The target was the Holliday junction resolvase from Planctomycetota.

Target sequence: MDRTIHYESAFEDYLRAKGWPYVAVDEARKAIFAGVSLKSFDFLVYSPSGPNLLVDVKGRKFPDAIVGRQRGSSKVYENWITRDDVAGLREWQKVFGPDFRPVLVFAYWLQGPPERSPFDDVHFFRQKHYAFVGIGLEDYVAASKTRSEKWQTLTVPSAVFAKQVCDIAEFL

Starting minibinder sequence: MSPFLEVLRALARALATPLPDALSPETIERFRSLIEDAERSDEESPEDFVELFDEFGIRVYFPDDR

Predicted structure:
């Protein structure tokens, strides 16, 4: 089974805890998208105030502030994605149309106690603490730079990324 | 309920797109038929979509499903 499944499950539990309507398609991949080269999205989330969200979840460990302080901030807010992630979500946005906004959700699994993290809204799920932040796909791309030509990855510098992400509620 | 129903309809349309090796013609037609019924009547409910989506492991959550 996918080693990242706990991040999607944690985000689903978070959506339920907030009472936000959603559709989860991550497990349907095997039955529906197995023969399609286009990368799948994870969630559709209803928004009463603006475009619905077309969501891809990226799970990352978020280091304890003590460790981050010793090594600087280069490992906090790890946010790399692949160019295939971008291409796939763009194609899905075309399928769903302008009423759906593509959003990358970063599910940060906190490695230290929540009170040492920069997050106010920490979610407890299956013995782990998570924080969820979002960024519009095109905002990410505009701020990004190539991380690896070999692996076709992008990243956004941590200080820029931290200023641009917002709580999921702000998209709804 | 109507705005969330539009999210379910949009997913059903995406799944009704003929894709190689993805869904059978019968399954695609089931999604198309459900969309057509929903477009003809405001009486269609999220539960009709939820039942079909469940066959494919697609989970749907809404806090008030009356």
């Amino acid at each position: 089974m996918d080693r990242t499944i706990h991040y999607e499950s944690a985000f689903e539990d978070y959506l339920r805890a907030k009472g936000w309507p959603y559709v989860a398609v991550d497990e349907a991949r095997k039955a529906i998208f197995a023969g399609v080269s286009l990368k799948s999205f994870d969630f559709l989330v209803y928004s009463p105030s603006g475009p619905n969200l077309l969501v891809d979840v990226k799970g990352r460990k978020f280091p304890d502030a003590i460790v981050g302080r010793q090594r600087g901030s280069s490992k906090v807010y790890e946010n790399w994605i692949t160019r295939d992630d971008v291409a796939g979500l763009r194609e899905w946005q075309k399928v769903f149309g302008p009423d759906f906004r593509p959003v990358l959700v970063f599910a940060y699994w906190l490695q230290g106690p929540p009170e040492r993290s920069p997050f106010d809204d920490v979610h407890f799920f299956r013995q782990k603490h998570y924080a969820f932040v979002g960024i519009g796909l095109e905002d990410y791309v505009a701020a990004s730079k190539t991380r690896s030509e070999k692996w076709q990855t992008l990243t956004v510098p941590s200080a820029v990324f931290a200023k641009q992400v917002c709580d999921i509620a702000e998209f709804l | 309920m109507s705005p969330f129903l539009e999210v379910l309809r949009a997913l059903a349309r995406a799944l009704a797109t003929p894709l190689p090796d993805a869904l059978s013609p019968e399954t695609i037609e089931r999604f198309r038929s459900l969309i057509e019924d929903a477009e003809r009547s405001d009486e269609e409910s999220p539960e009709d979509f939820v039942e079909l989506f469940d066959e494919f492991g697609i989970r749907v959550y809404f806090p008030d499903d009356r």

All structures and binding outcomes here were predicted from computer models rather than measured.

The first mutant carried Ile58Glu, at a binder strand position that only grazed the target's Val23, Ala24 and Ile32. Predicted binding was greatly diminished, and the model could not place the binder reliably. A carboxylate probably paid heavily for losing water beside these nonpolar side chains.

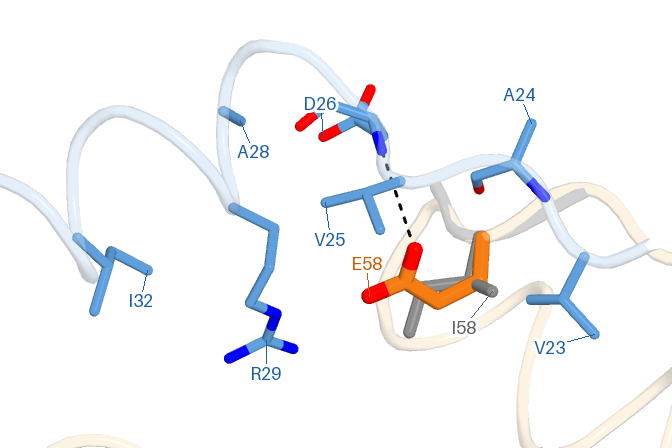
Ile58Glu near the target's Val23, Ala24 and Ile32, with the old side chain gray, the new one orange and target residues blue. Dashes in these pictures mark polar contacts in a single prediction; some don't hold up in repeat predictions, and the text doesn't count them.

Next came Leu11Ile with Arg59Asn. Leu11, in the binder's first helix, lay against the target's Leu44 and Phe96, while Arg59, on its strand, formed salt bridges to the target's Glu12 and Asp26 and a backbone hydrogen bond to Ala24. The predicted effect, judged against the running best, was a reduction in binding, with no dependable pose. Asparagine cannot form salt bridges, though β-branching in the helix may also have cost something.

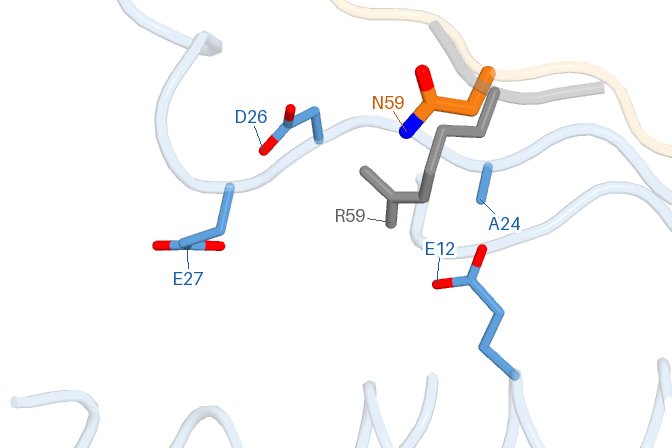
Arg59Asn beside the target's Glu12, Ala24 and Asp26.

Phe4Leu was paired with Ala22Asp. The binder's Phe4 rested on the target's Pro21, Tyr22 and Tyr46, and its Ala22, in a loop, brushed Ala31, Ile32 and Val36. When both were introduced, the modelled complex was weaker and its arrangement uncertain. Either the lost ring or the new charge near a greasy surface could have been responsible.

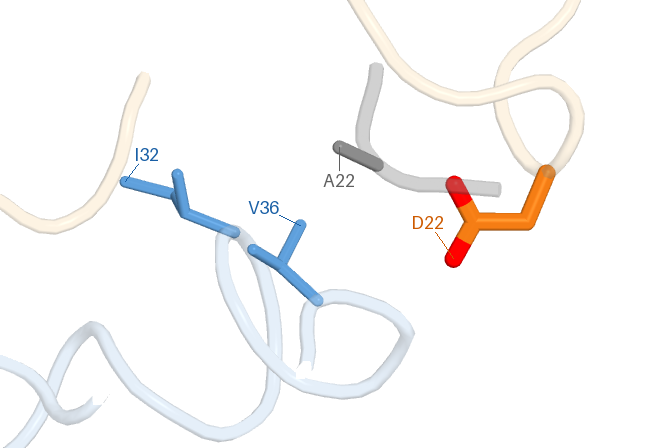
Ala22Asp overlaid on the earlier pose, with the target's Ile32 and Val36.

Phe4Tyr altered that same ring, together with Leu15Met, where leucine touched the target's Phe33, and Pro63Thr, where proline touched the target's Pro21. Set against the running best, this mutant was predicted to be inferior. With three nonpolar contacts changed and no trustworthy pose, no single replacement could be blamed.

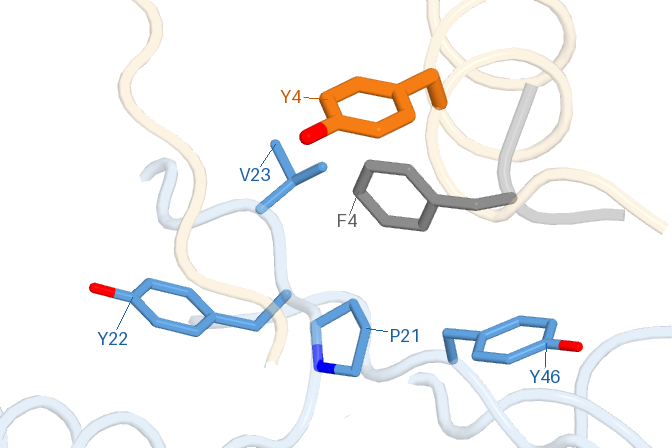
Phe4Tyr overlaid on the earlier pose, with the target's Pro21, Tyr22 and Tyr46.

Arg9Gln changed a helix residue with no lasting target contact, and Leu19Ile a loop residue lying on the target's Val36. With these two, the predicted interaction was reinforced, and both were carried forward. Gln9 still made no regular contact, and Ile19 only skimmed the target's Leu38 and Trp92, so the contacts did not explain the gain.

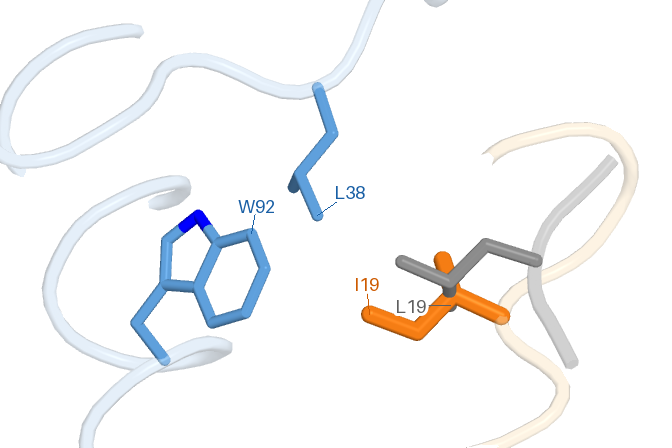
Leu19Ile with the target's Leu38 and Trp92, the old binder overlaid on the new pose.

Leu11Asn, Ile58Glu and Arg59Glu were then examined together. Leu11 still met the target's Leu44 and Phe96, Ile58 now nestled against Val25, Ala28 and Ile32, and Arg59 kept its salt bridges. Computed binding was greatly diminished, and no convincing pose emerged. Ile58Glu had already been costly alone. The others plausibly added a buried amide and an acid facing the target's acidic Glu12 and Asp26.

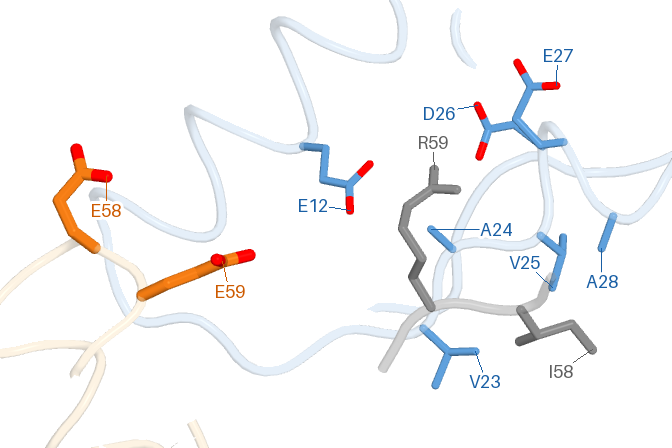
Arg59Glu and Ile58Glu overlaid on the earlier pose, with the target's Glu12, Ala24, Val25 and Asp26.

In the following mutant, Ala14Ser replaced a methyl group on the target's Phe96, and Leu23Phe a loop leucine on the target's Ile32. The effect on predicted binding was a large reduction. Ser14 stayed on Phe96, but Phe23 found no stable partner, and the binder's Phe56 and Phe4 lost the target's Ile32 and Tyr22, respectively. The bulkier ring may have disturbed the packing around Ile32, although the serine could have contributed.

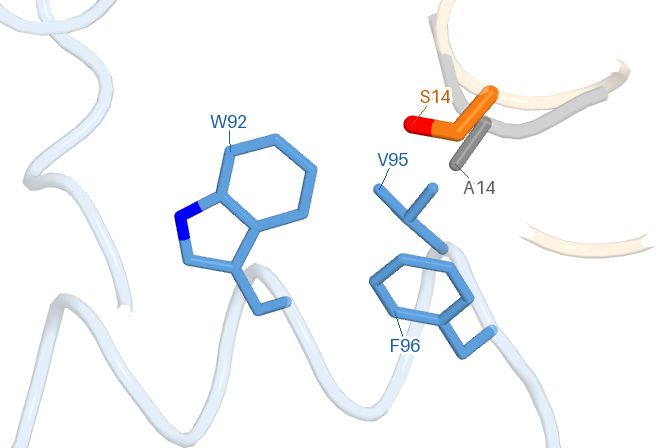
Ala14Ser beside the target's Trp92, Val95 and Phe96.

Phe56Leu was tested alone, at the position where the binder's third helix met the target's Ile32. When it was introduced, the predicted complex was weaker. Leu56 still reached Ile32, so the smaller side chain perhaps just filled this space less well in this design.

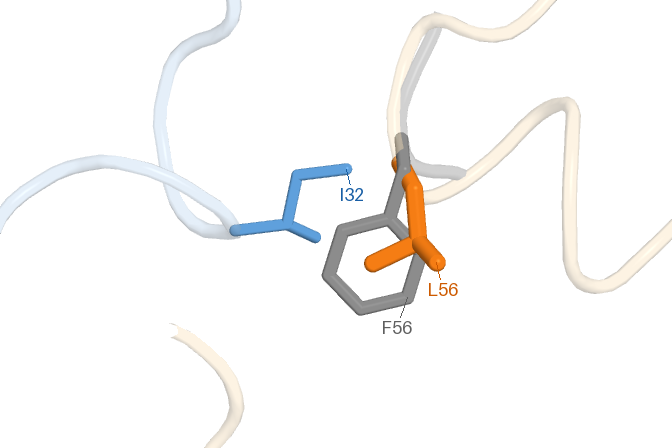
Phe56Leu against the target's Ile32.

Phe56Met put a flexible chain in place of the same ring on Ile32. Compared with the running best, its modelled binding was far inferior. Met56 kept the contact, but the binder shifted. Its Phe4 left the target's Pro21, Tyr22 and Tyr46, its Val7 picked up Val23, and its Glu6 hydrogen-bonded to Asn52 while approaching the like-charged Asp99. Position 56 seemed to influence how the whole binder sat.

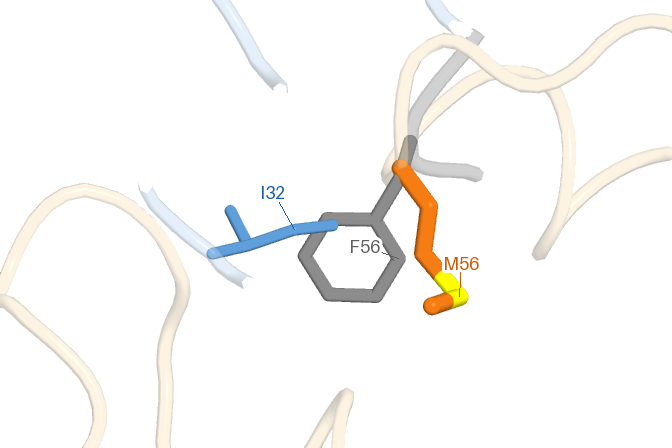
Phe56Met against the target's Ile32.

Ala14Gln, Leu15Glu and Phe56Tyr changed the residues touching the target's Phe96, Phe33 and Ile32, respectively. With this trio, the predicted interaction was severely undermined, and the binder had no well-defined placement. Each added a polar group at a hydrophobic contact, which likely explained the combined loss.

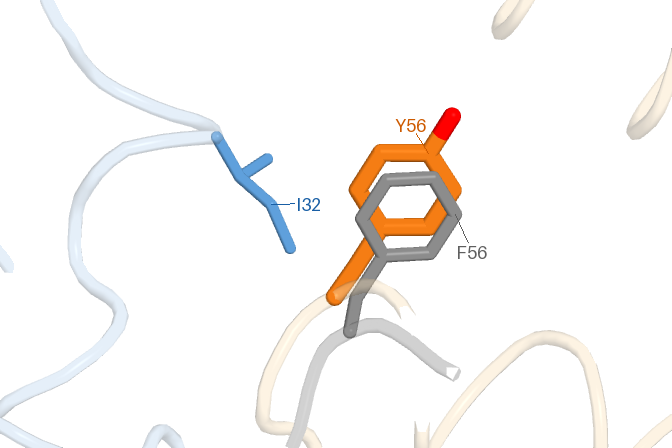
Phe56Tyr near the target's Ile32.

Val7Leu and Pro18Ala were combined with Phe56Leu. Val7 sat among the target's Leu44, Asn52 and Phe100, Pro18 had no persistent contact, and Phe56 lay on Ile32. Predicted binding was greatly enhanced, and all three entered the running best. Leu7 also reached the target's Tyr46, Ala18 settled on Trp92 and Val95, and Leu56 held Ile32. The binder's Thr17 gained Val95, its Ile19 gained Phe33 and its Gly57 made a backbone hydrogen bond to Ala28, while its Phe4 and Val60 lost Tyr22 and Val23.

Since Phe56Leu alone had been unfavorable, the benefit probably came from the first helix. Leucine could fill more space at 7, and alanine restored the backbone NH that proline lacks, perhaps steadying the helix end. The two contributions were not separated.

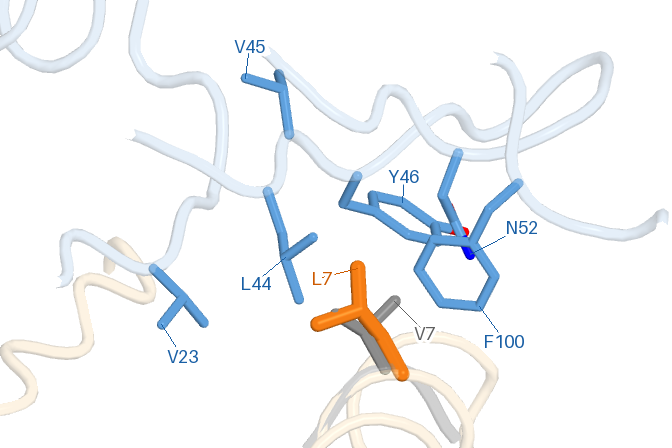
Val7Leu among the target's Leu44, Tyr46, Asn52 and Phe100.

Phe62Glu replaced a loop residue that leaned on the target's Pro21. Its predicted effect, relative to the running best, was about neutral, and it was not kept. Glu62 hardly reached Pro21, suggesting that this contact mattered little and that the charge could stay in water.

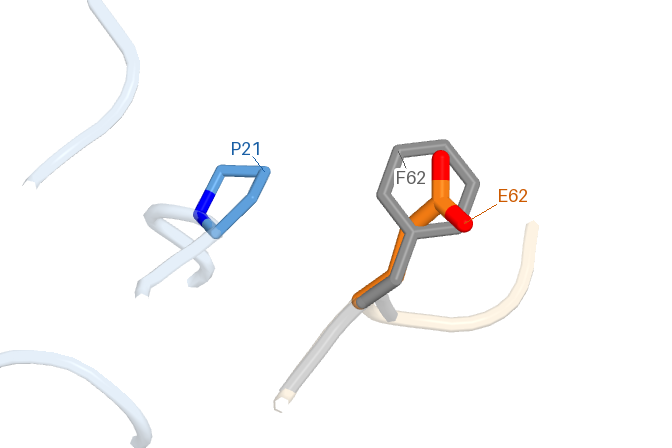
Phe62Glu beside the target's Pro21.

Leu7Gly came with Val60Gln. Leu7 occupied the patch formed by the target's Leu44, Tyr46, Asn52 and Phe100, whereas Val60, on the strand, only brushed Tyr22 and Val23. With both introduced, the computed complex was much weaker and lacked a credible pose. Glycine would empty that patch and loosen the helix, making it the likelier cause, though it was not tested alone.

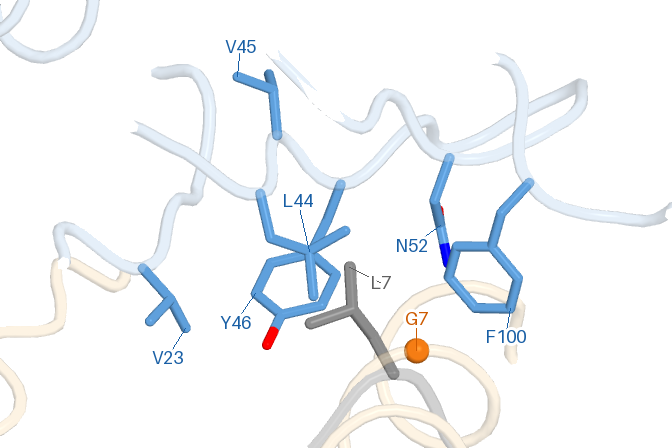
Leu7Gly among the target's Leu44, Tyr46, Asn52 and Phe100.

Ala10Phe enlarged a small helix residue facing the target's Phe100. Against the running best, this mutant's predicted binding was far inferior. Phe10 touched both Phe96 and Phe100, and the binder's Gly57 gained a backbone bond to Asp26. However, the binder's Leu7 lost Leu44, its Thr17 lost Val95 and its Ala18 lost Trp92. The ring apparently wedged the helix away from its other partners.

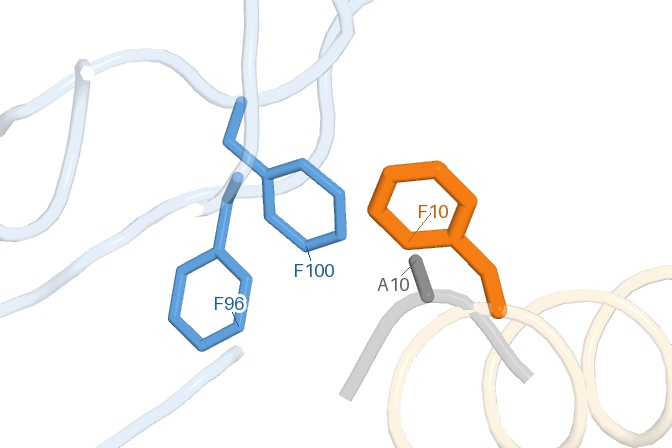
Ala10Phe against the target's Phe96 and Phe100.

Pro46Tyr changed a residue in the binder's third helix that had no regular contact with the target. Owing to it, the modelled interaction was reinforced, and it was carried forward. The new tyrosine made no steady contact either. Elsewhere, the binder's Phe4 regained Tyr22, its Leu15 gained Trp92, and its Gly57 switched backbone partners from Ala28 to Asp26, while its Leu23 and Ile58 lost Ile32 and Val25. The effect was presumably indirect, through the binder's own fold.

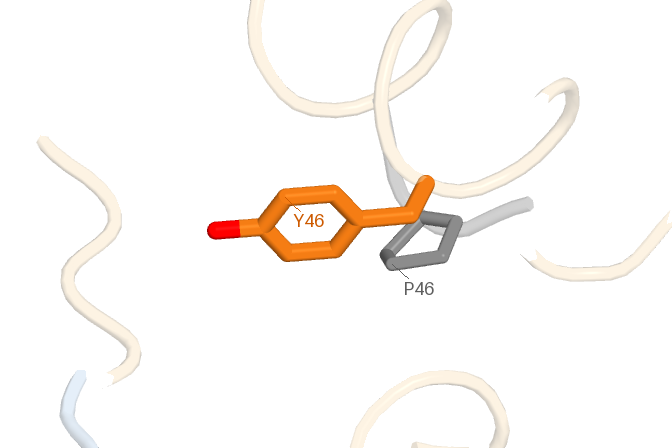
Pro46Tyr, with no target residue near enough to be drawn.

Ala18Gly and Arg59Gln were examined next. Ala18 lay on the target's Trp92 and Val95, and Arg59 bridged to Glu12 and Asp26 despite the nearby positive Arg16. Predicted binding was sharply diminished. Gly18 only grazed Val95, the binder's Leu15 lost Trp92, and Gln59 retained just the backbone bond to Ala24. Lost packing and lost salt bridges probably both counted.

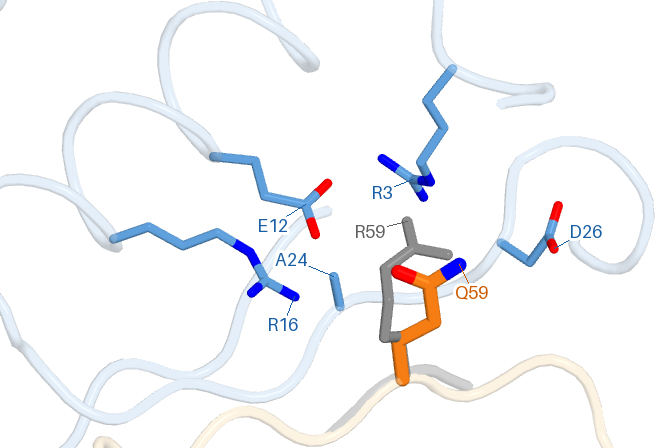
Arg59Gln near the target's Glu12, Arg16, Ala24 and Asp26.

Ala10Ser, at the contact with the target's Phe100, was joined by Ser41Asp and Asp42Pro, at positions with no sustained target contact. Their computed effect on binding was essentially neutral, and the running best stayed. Ser10 remained on Phe100, and the other two stayed clear of the interface, which likely explained the tolerance.

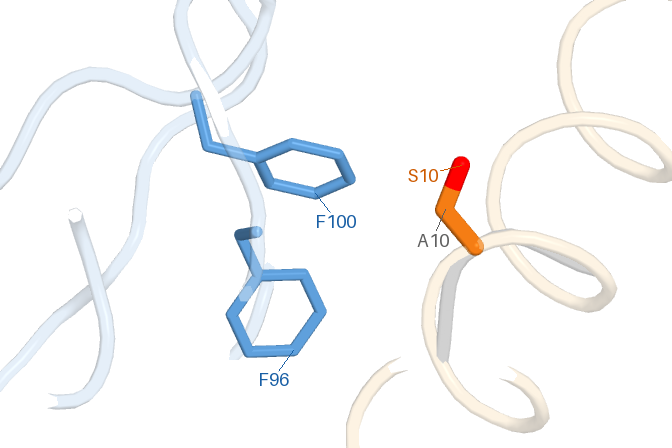
Ala10Ser beside the target's Phe96 and Phe100.

Ala10Ser was also tested by itself, changing only the methyl group facing Phe100. When it was introduced, the predicted complex was no different to speak of, so alanine was retained. Serine kept the contact. Taken with the phenylalanine mutant, this suggested that small size mattered more here than strict hydrophobicity.

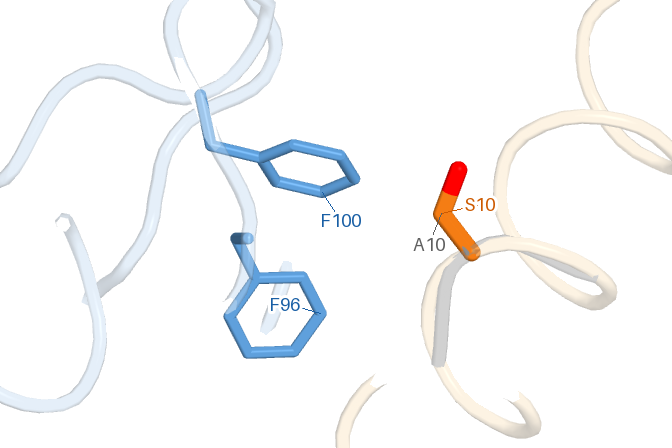
Ala10Ser alone, with the target's Phe96 and Phe100.

The best design overall carried Val7Leu, Arg9Gln, Pro18Ala, Leu19Ile, Pro46Tyr and Phe56Leu. It was predicted to bind far better than the starting design, through a confidently modelled interface.

Final sequence: MSPFLELLQALARALATAIPDALSPETIERFRSLIEDAERSDEESYEDFVELFDELGIRVYFPDDR

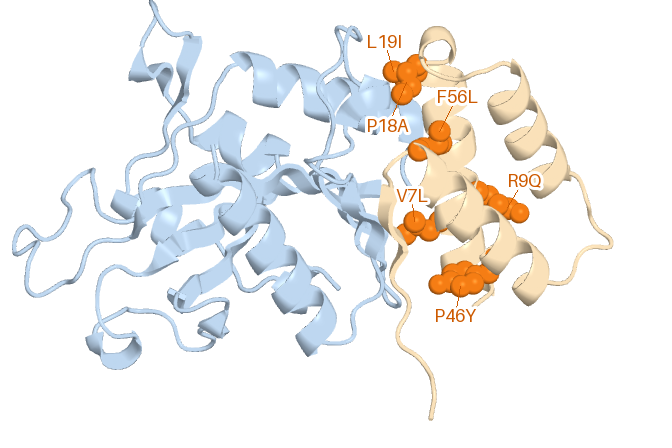
The whole final complex, with the target pale blue, the binder pale orange and the side chains that differ from the start as orange spheres.

For this target, the predictions favored a helix lying closely along a hydrophobic surface. On the binder, that meant phenylalanine at 4 against the target's Pro21, Tyr22 and Tyr46, and leucines at 7, 11 and 15 covering Leu44, Phe100, Phe96 and Trp92. Between them the models preferred small residues: alanine or serine at 10, and alanine at 14 and 18. Nonpolar side chains at 19 and 56 covered the target's Phe33, Val36 and Ile32, although the choice at 56 was sensitive, and leucine was retained only alongside other changes.

The predictions also favored a binder strand pairing with the backbone of the target's Tyr22 and Ala24 through Tyr61 and Arg59, with that arginine reaching Glu12 and Asp26 and a nonpolar residue at 58. They argued against an acid at 58, bulk at 10 and methionine at 56. On the less direct evidence of combined replacements, they also disfavored glycine at 7 or 18, polar groups at 11 or 15, and losing the positive charge at 59. Binder positions 41, 42 and 62 appeared tolerant, while position 46 showed that a residue away from the interface could still improve predicted binding.